# Shaping a minibinder against a Polyangiaceae response regulator domain

A tyrosine on one of the target's helices offered a binder both an aromatic ring to lean on and a hydroxyl for hydrogen bonding. The target was a response regulatory domain-containing protein from Polyangiaceae, and its partner was a 70-residue minibinder.

Target sequence: MNKKSILIVDDSDAEMALTMRAIKKSGIKADVMVAHSGYEALDMLLGAAEGEGRKDDDLPWIVLLDLRMPGVDGLGVLRRIRAEERTRRLPVIILSSSDELSDVGACYDTGANSYIRKRVDLLDFTETMRILHTYWDITERPPVPASS

Starting binder: MSKEEKAREIAKKLLLKFIKKNYKDLPDLIYDIFVKVKKYPDGLFFVKVYAENKKGDVIQQLKFYVRIDN

Computed backbone of the complex, before any changes:
Amino acid sequence: MNKKSILIVDDSDAEMALTMRAIKKSGIKADVMVAHSGYEALDMLLGAAEGEGRKDDDLPWIVLLDLRMPGVDGLGVLRRIRAEERTRRLPVIILSSSDELSDVGACYDTGANSYIRKRVDLLDFTETMRILHTYWDITERPPVPASS
Amino acid sequence: MSKEEKAREIAKKLLLKFIKKNYKDLPDLIYDIFVKVKKYPDGLFFVKVYAENKKGDVIQQLKFYVRIDN
């Protein structure tokens, strides 16, 4: 399956609903995968490695990862993604309401591809998805790691 | 314009869009912009582009793969 997909990771049902509406308005043509916790996201991205021969075909094109979640938070998820050879190059964009540069720096030091500050309203989510649509249009899948 | 130069320009333009979204009063926050590129076969590039403020804090970064055809 060659269709681009987006994994959205967010524990808030209300924000998830806004994100889904914003994706629809943005014109992004993608299959949308959802995870409601960091644990669920890791199970989806890493758990399948145990049983399937075509794991690379199941990876999303992009992960939109909320920073603040109970249990495994966004940085925790990102660290695990970056620690596994199969997923370490997976594009991850952090979404957070935080406006602190220390949070931004921590995300980039942990390996985030980008950071988008979200605000609480539909207009902001729609603008966020419009910018992500531009990113979505130009980005390519990472190359398969060479055997070393 | 070379394929590498095209990739750099795409990255700078996209970075500015992200900055504009994140930071409404931003023109005075950007002090420097840096672009790093790694070339792969078949016109594929990995690009890291980022902006710093005067204090050297990274205020926005993008990393992505882009294919430049012809």
């Amino acid at each position: 399956m060659n269709k681009k997909s987006i994994l959205i990771v967010d524990d808030s049902d209300a924000e998830m609903a806004l994100t889904m509406r914003a994706i629809k308005k943005s014109g992004i043509k993608a299959d949308v995968m959802v995870a409601h916790s960091g644990y669920e996201a890791l199970d989806m991205l890493l758990g399948a490695a145990e049983g399937e021969g075509r794991k690379d075909d199941d990876l999303p094109w992009i992960v939109l990862l909320d920073l603040r979640m109970p249990g495994v938070d966004g940085l925790g998820v990102l660290r695990r993604i970056r620690a596994e050879e199969r997923t370490r190059r997976l594009p991850v964009i952090i979404l957070s309401s935080s406006d602190e540069l220390s949070d931004v720096g921590a995300c980039y030091d942990t390996g985030a591809n980008s950071y988008i500050r979200k605000r609480v309203d539909l207009l902001d989510f729609t603008e966020t998805m419009r910018i992500l649509h531009t990113y979505w249009d130009i980005t390519e899948r990472p190359p398969v790691p060479a055997s070393s | 314009m070379s394929k590498e130069e095209k990739a750099r320009e795409i990255a700078k333009k996209l970075l500015l869009k992200f900055i504009k979204k994140n930071y409404k009063d931003l023109p005075d926050l950007i002090y420097d912009i840096f672009v790093k590129v790694k070339k792969y076969p078949d016109g594929l590039f990995f690009v890291k582009v980022y902006a710093e403020n005067k204090k050297g804090d990274v205020i926005q970064q993008l990393k992505f793969y882009v294919r430049i055809d012809n």

That tyrosine, the target's Y108, met the binder's third strand, which also paired its backbone with target N113 and E140. The binder's first helix lay against target I131 and Y135 and reached toward R117 and D124.

All effects on binding described here were predicted by computer, as were the structures, and none was measured. Each design was made from the current lead, initially the starting binder.

## K21Q, Q61R and V66I

Taken together, K21Q, Q61R and V66I appeared neutral for predicted binding. On the binder's helix, Q21 replaced a salt bridge to target D124 with hydrogen bonds, while binder K24 took over the bridge. On the third strand, R61 kept the backbone bonds to target Y108 and S114, and I66 settled against target I138. The starting binder remained the lead.

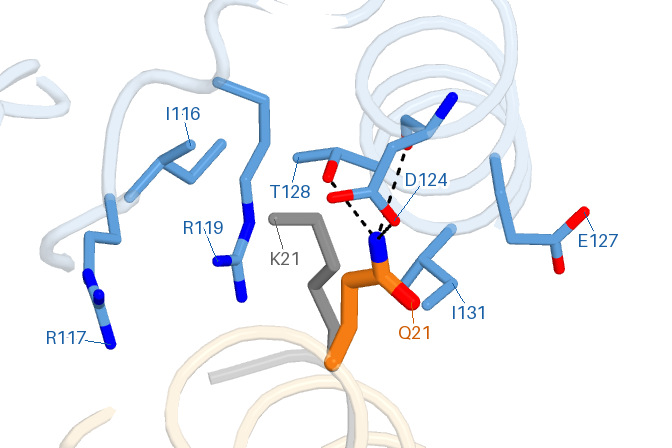
K21Q, with the old side chain gray, the new one orange, and target I116, R117, R119, D124, E127, T128 and I131 blue. The close-ups each come from a single predicted structure, whose polar contacts are dashed; the text follows the consensus of the predictions, so the two can differ.

## Q60I, L62D and R67K

Introduced into the current lead, Q60I, L62D and R67K produced a large loss in predicted binding. The complex could not be modelled reliably, so the new contacts were unknown. Binder Q60 had hydrogen-bonded to target Y108, S114 and the Y115 backbone. Isoleucine's side chain cannot make such bonds, a plausible cost, although either accompanying change could have contributed.

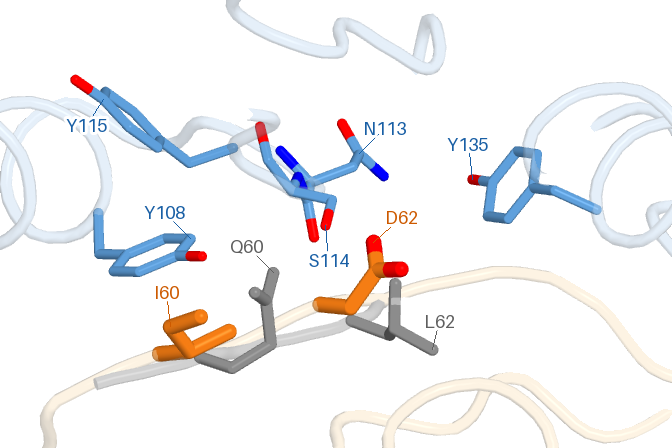
Q60I and L62D laid onto the earlier design's pose, beside target Y108, N113, S114, Y115 and Y135.

## L14A, K63Y and V66N

With L14A, K63Y and V66N in place, the binder was predicted to underperform the current lead. On its helix, L14 had rested against target T134, Y135 and I138, a patch that alanine hardly reached. On the third strand, Y63 and N66 added hydrogen bonds to the backbones of target G111 and I138, respectively. The lost hydrophobic packing may have outweighed those additions.

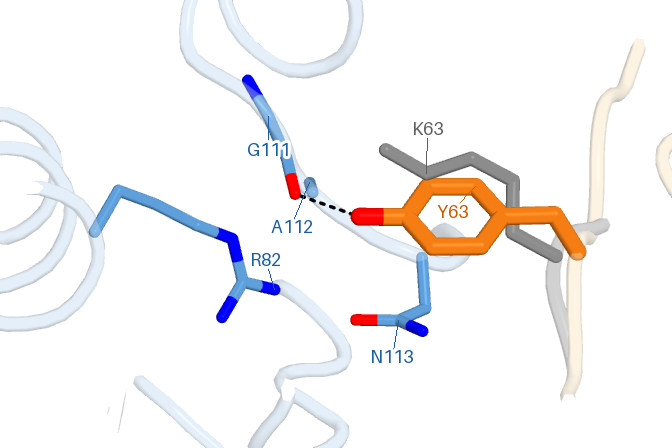
K63Y beside target R82, G111, A112 and N113.

## Q61H, F64L and R67A

Once Q61H, F64L and R67A were present, the binder's hold was expected to loosen sharply. No dependable binding arrangement emerged. In the lead, F64 on the third strand had covered target Y135 and I138, and R67 in the following loop had lain against target E140. Smaller side chains might have weakened both contacts, but their effects could not be separated from that of H61.

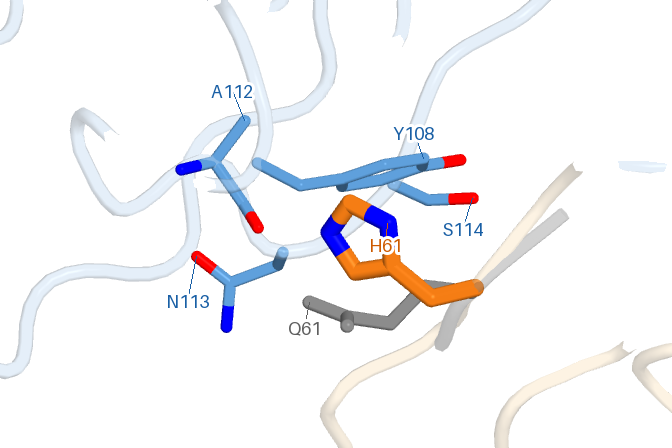
Q61H superimposed on the earlier design's pose, with target Y108, A112, N113 and S114.

## D57M, Q60T and Q61V

D57M, Q60T and Q61V amounted to a major downgrade in predicted binding. Binder M57 still touched target L101, and V61 preserved the backbone bonds to target Y108 and S114. The clearest difference was at binder position 60, where threonine lost glutamine's hydrogen bonds to target Y108, S114 and Y115. Although polar, it was probably too short to reach those partners.

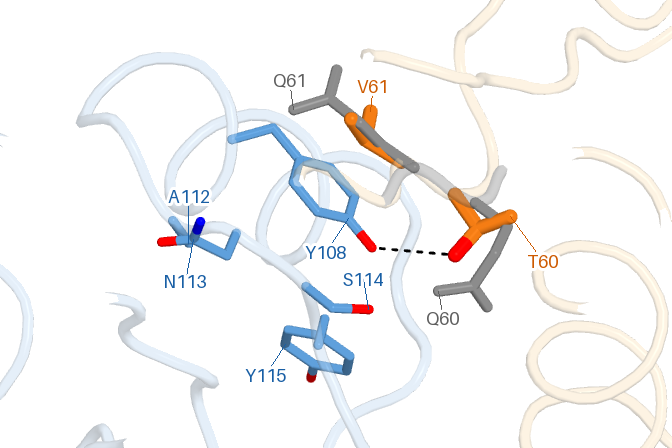
Q61V and Q60T near target Y108, A112, N113, S114 and Y115.

## N22D, D57Y and V58G

As a group, N22D, D57Y and V58G appeared to disfavor binding in the model. Binder N22 had hydrogen-bonded to the backbone of target Y115 and R117. Aspartate, which lacks the amide's hydrogen donor, instead formed a salt bridge with target R119. In a binder loop, G58 gave up valine's packing on target Y108. Either loss could have mattered.

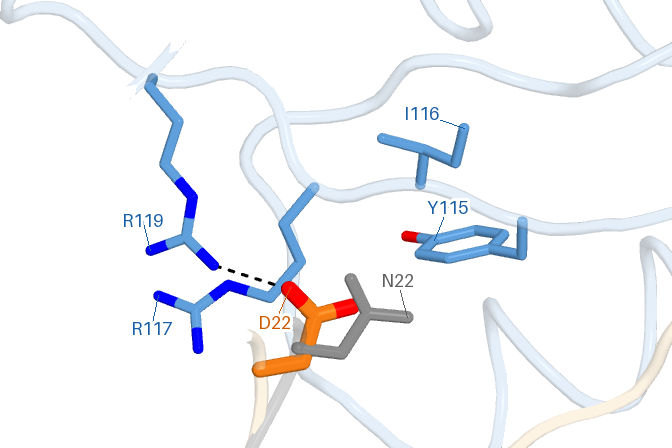
N22D beside target Y115, I116, R117 and R119.

## Y50W, Q61F and V66T

Added to the current lead, Y50W, Q61F and V66T produced a gain in predicted binding. Binder Q61 had packed only against target Y108, whereas F61 also reached V104, C107 and the stretch from A112 to Y115. Its ring apparently filled a partly hydrophobic space between the target's helix and strand.

From the binder's second strand, W50 touched target Y108, where Y50 had made no lasting contact, and T66 hydrogen-bonded to the target's I138 backbone. Binder Q60 lost its bond to Y108. No single change could be given the credit, and all three were carried forward in the new lead.

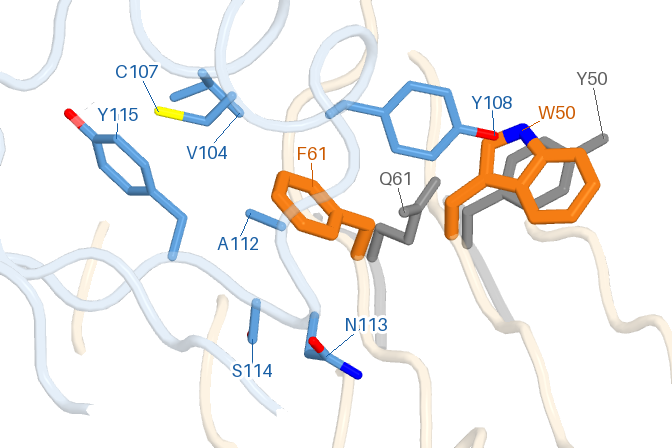
Q61F and Y50W among target V104, C107, Y108, A112, N113, S114 and Y115.

## L14M, L44R and L62P

Carrying L14M, L44R and L62P, the binder fell far short of the current lead in predicted binding. Its placement on the target was uncertain. Binder L14 and L62 had both contacted target Y135, while L44 had met target E140 and P143. Proline restricts the backbone and lacks an amide hydrogen, so it may have disrupted the third strand.

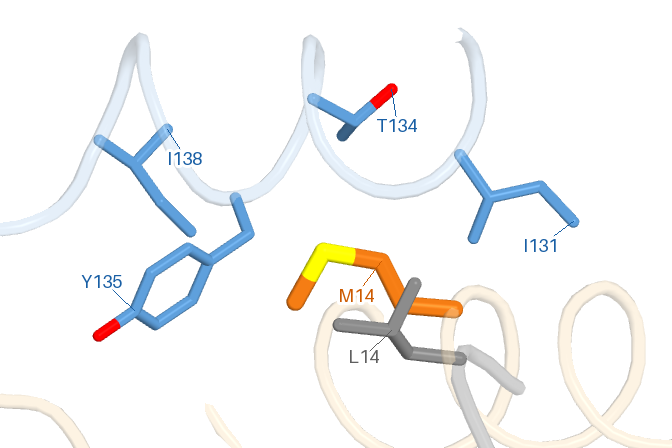
L14M near target I131, T134, Y135 and I138.

## Y40Q, V58R and F61I

With Y40Q, V58R and F61I present, the modelled grip loosened greatly, and no trustworthy complex was obtained. Binder Y40 had rested on target P143, and V58 and F61 on target Y108. Isoleucine is hydrophobic, but its short, branched shape may have been a poor substitute for the broad ring of F61.

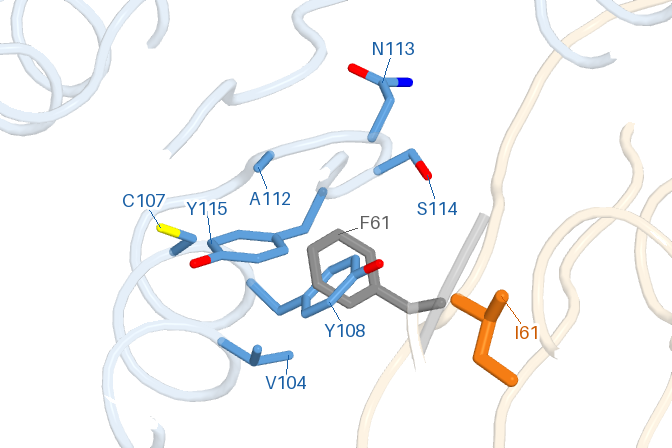
F61I with target V104, C107, Y108 and A112 through Y115.

## L14W, K63G and R67M

L14W, K63G and R67M were a steep downgrade to computed binding. Binder G63 kept its backbone pairing with target N113 but lost the packing there and a bond to target Y135. Glycine's flexibility may also have unsettled the strand. On the binder's helix, W14 traded target T134 for I131, and K21 lost its salt bridge to target D124. Binder M67 still touched target E140.

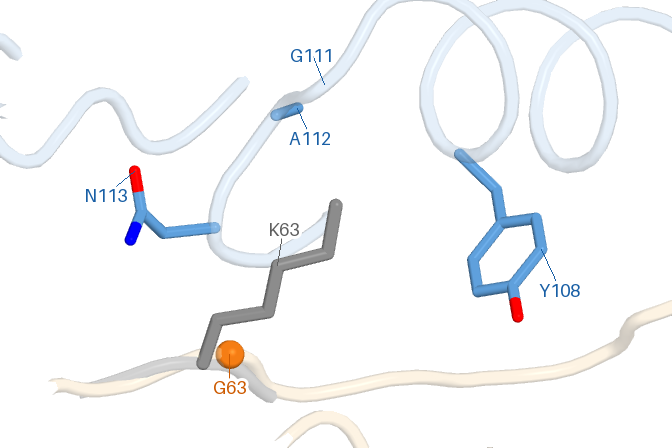
K63G beside target Y108, G111, A112 and N113.

## K21Q, I33V and I59V

Taken together, K21Q, I33V and I59V appeared to favor binding in the prediction. Binder Q21 gave up salt bridges to target D124 and E127 but hydrogen-bonded to D124 and T128, while binder K24 picked up a bridge to D124. A neutral amide, able to donate and accept hydrogen bonds, may have suited this spot on the target's helix.

Binder V33, like I33, made no persistent target contact, and V59 stayed on target L101. Because K21Q had earlier belonged to a neutral set, any benefit seemed to depend on its context. All three changes entered the new lead.

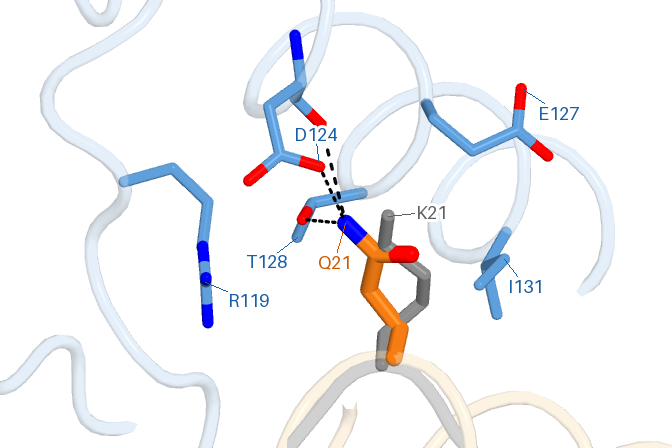
K21Q among target R119, D124, E127, T128 and I131.

## Q60N, L62I and R67H

Brought into the current lead, Q60N, L62I and R67H caused a large drop in predicted binding. The local contacts did not explain it: N60 still bonded to target Y115, I62 still touched target Y135, and H67 added hydrogen bonds to target E140. Elsewhere, binder Y40 and L44 came away from target P143, suggesting that this edge of the interface had shifted.

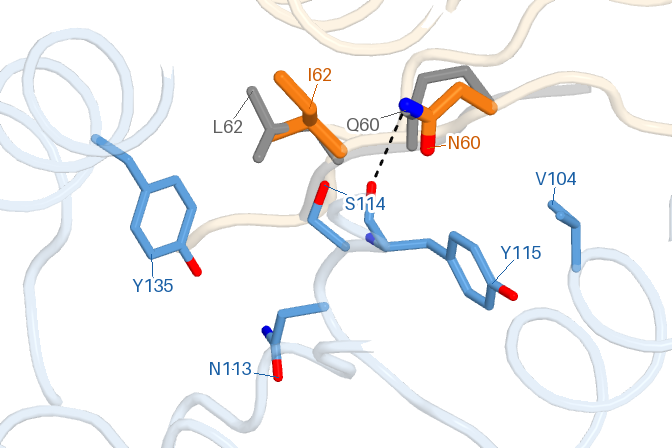
L62I and Q60N near target V104, N113, S114, Y115 and Y135.

## V58A, Q60G and F61M

With V58A, Q60G and F61M in place, the binder trailed the current lead in modelled binding. Of the target surface that F61 had covered, M61 packed only against Y108. Binder A58 merely grazed that tyrosine, G60 lost the bond to target Y115, and binder K48 and W50 also left Y108. Thinner packing around the tyrosine was a likely cause.

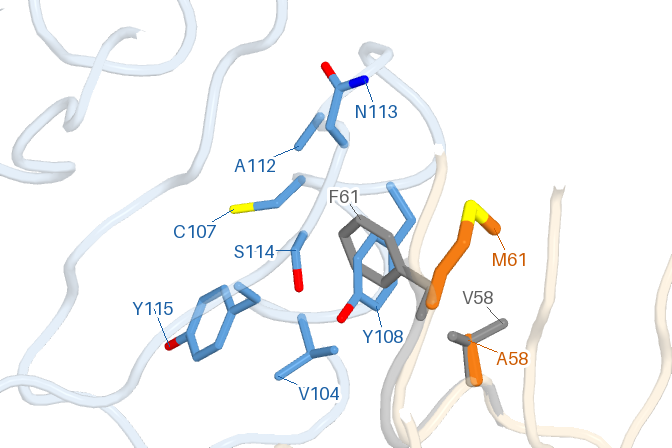
F61M and V58A with target V104, C107, Y108 and A112 through Y115.

## L14Q, F64L and T66Y

Given L14Q, F64L and T66Y, the binder's hold was predicted to weaken severely. The model settled on no reliable arrangement. Binder L14 and F64 had shared target Y135, so a polar residue at one position and a smaller one at the other may have eroded that hydrophobic patch. Tyrosine may also have been too bulky to reproduce T66's bond to target I138.

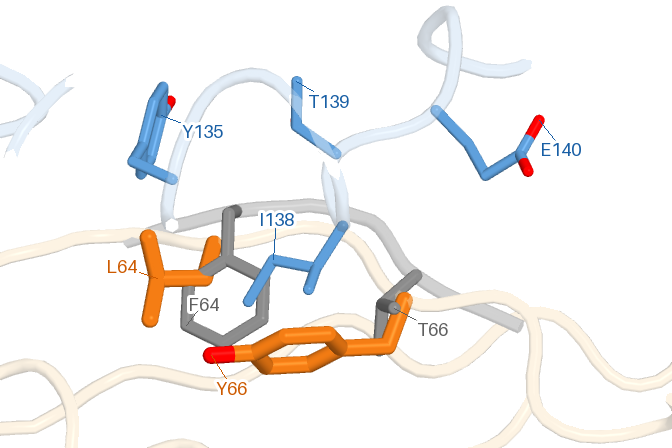
F64L and T66Y laid onto the earlier design's pose, beside target Y135, I138, T139 and E140.

## L14A, D25N and L62Y

L14A, D25N and L62Y represented a large downgrade in expected binding. Binder A14 lost target T134, and neutral N25 lost the loop's salt bridge to target R119. Binder Q21 also stopped bonding to target D124. Although Y62 kept target Y135 and added S114, this apparently did not offset the losses in and beside the binder's helix.

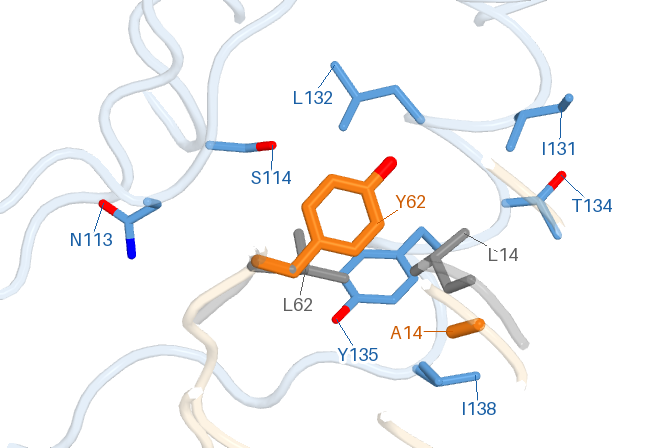
L62Y and L14A near target N113, S114, I131, L132, T134, Y135 and I138.

## F18I, N22Q and T66S

As a set, F18I, N22Q and T66S were computed to disfavor binding. On the binder's helix, I18 kept target I131 but no longer reached I116. The longer Q22 gained a bond to target T128 while losing the one to the Y115 backbone, suggesting that the amide's reach mattered. Binder S66 preserved the bond to target I138, making the helix changes the likelier cause.

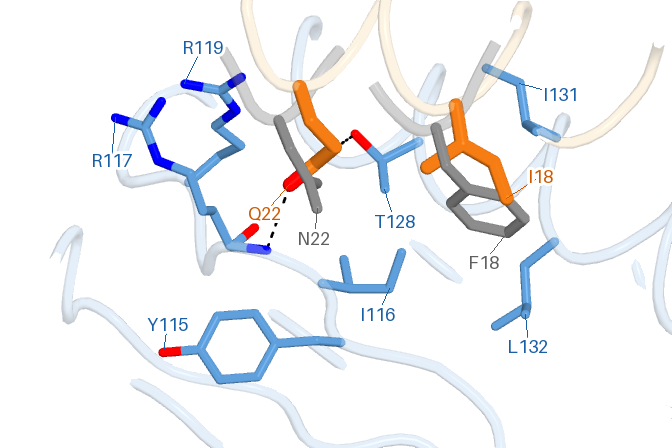
N22Q and F18I among target Y115, I116, R117, R119, T128, I131 and L132.

## Q21F, W50Y and F61I

Introduced into the current lead, Q21F, W50Y and F61I produced a heavy loss in predicted binding. The binder could not be placed with confidence, so any explanation was tentative. Phenylalanine could not supply Q21's side-chain hydrogen bonds to target D124 and T128, and the other changes shrank residues that had pressed against target Y108.

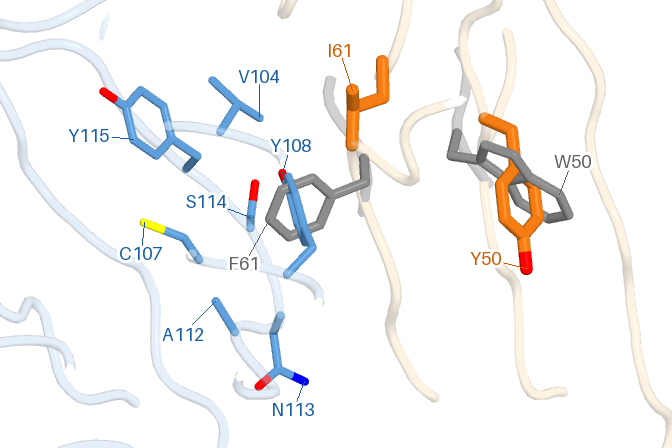
F61I and W50Y superimposed on the earlier design's pose, with target V104, C107, Y108 and A112 through Y115.

## K17R, V58L and L62E

With K17R, V58L and L62E in place, the binder roughly matched the current lead in predicted binding. On its helix, R17 added a hydrogen bond to target T134. Binder L58 spread onto target V104 and G105, and E62 exchanged packing on target Y135 for a bond to S114. Binder K48 and W50 lost target Y108, perhaps cancelling the gains. The changes were not kept.

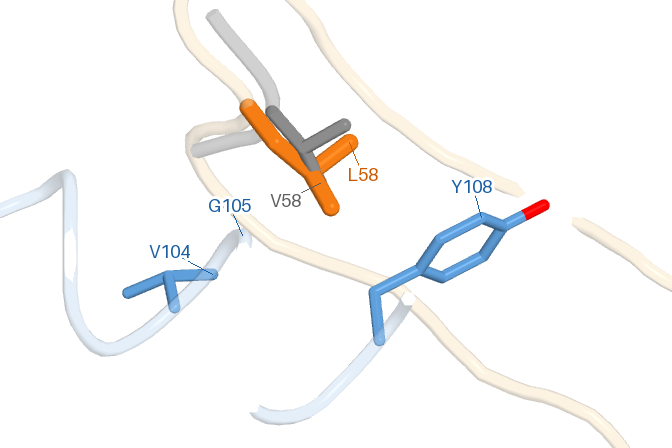
V58L beside target V104, G105 and Y108.

## K17M, N22P and K24R

Once K17M, N22P and K24R were present, the binder's hold was expected to loosen. Binder P22 lost asparagine's bonds to target Y115 and R117 and may have distorted the end of the helix. Binder R24 switched its salt bridge from target D124 to D99 and approached the like-charged target R117, while Q21 also let go of D124. New packing between M17 and target T134 apparently did not compensate.

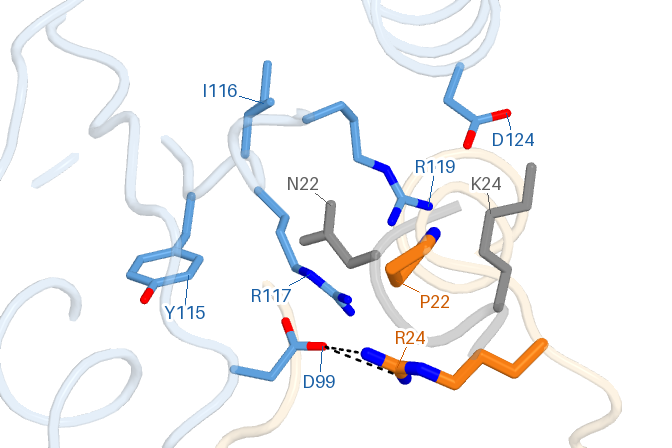
N22P and K24R near target D99, Y115, I116, R117, R119 and D124.

## The final binder

The best design overall combined Y50W, Q61F and V66T with K21Q, I33V and I59V. It was predicted to bind better than the starting binder, and its interface was modelled with confidence.

Final sequence: MSKEEKAREIAKKLLLKFIKQNYKDLPDLIYDVFVKVKKYPDGLFFVKVWAENKKGDVVQFLKFYTRIDN

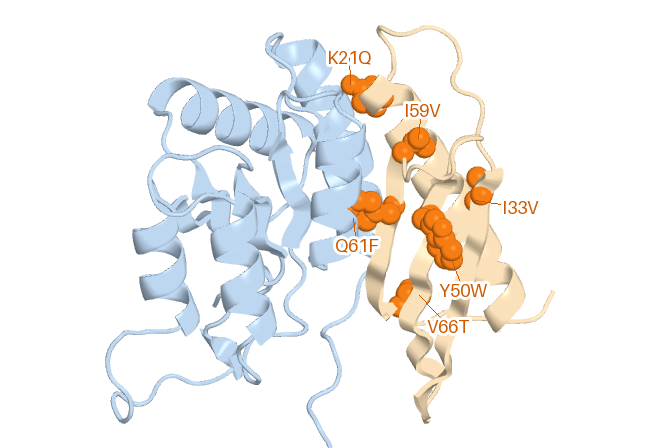
The whole final complex, with the target pale blue, the binder pale orange, and side chains that differ from the start as orange spheres.

## What this target wanted from a binder

Because changes always came in groups, preferences at single positions remained inferences. Around target Y108, the predictions favored broad packing: phenylalanine at binder position 61, tryptophan at 50, and valine or leucine at 58. Along the third strand, they favored glutamine at 60, backbone pairing through K63 and Y65, and threonine at 66 near target I138. Binder Y40, L44 and R67 covered the target loop from E140 to P143.

For the target patch around I131 and Y135, the predictions favored the hydrophobic binder residues L14, F18 and F64. Nearby, they favored amides, with Q21 bonding to target D124 and T128 and N22 to the Y115 and R117 backbone. Binder K24 and D25 supplied opposite charges for target D124 and R119.

The predictions argued against proline or glycine in the third strand, smaller residues at binder positions 58 and 61, and replacing L14, N22, Q60, F64 or R67, since every design that did so fared worse. Position 62 was less clear, as it tolerated glutamate in one combination. An added hydrogen bond was seldom enough to improve predicted binding when established packing was lost along with it.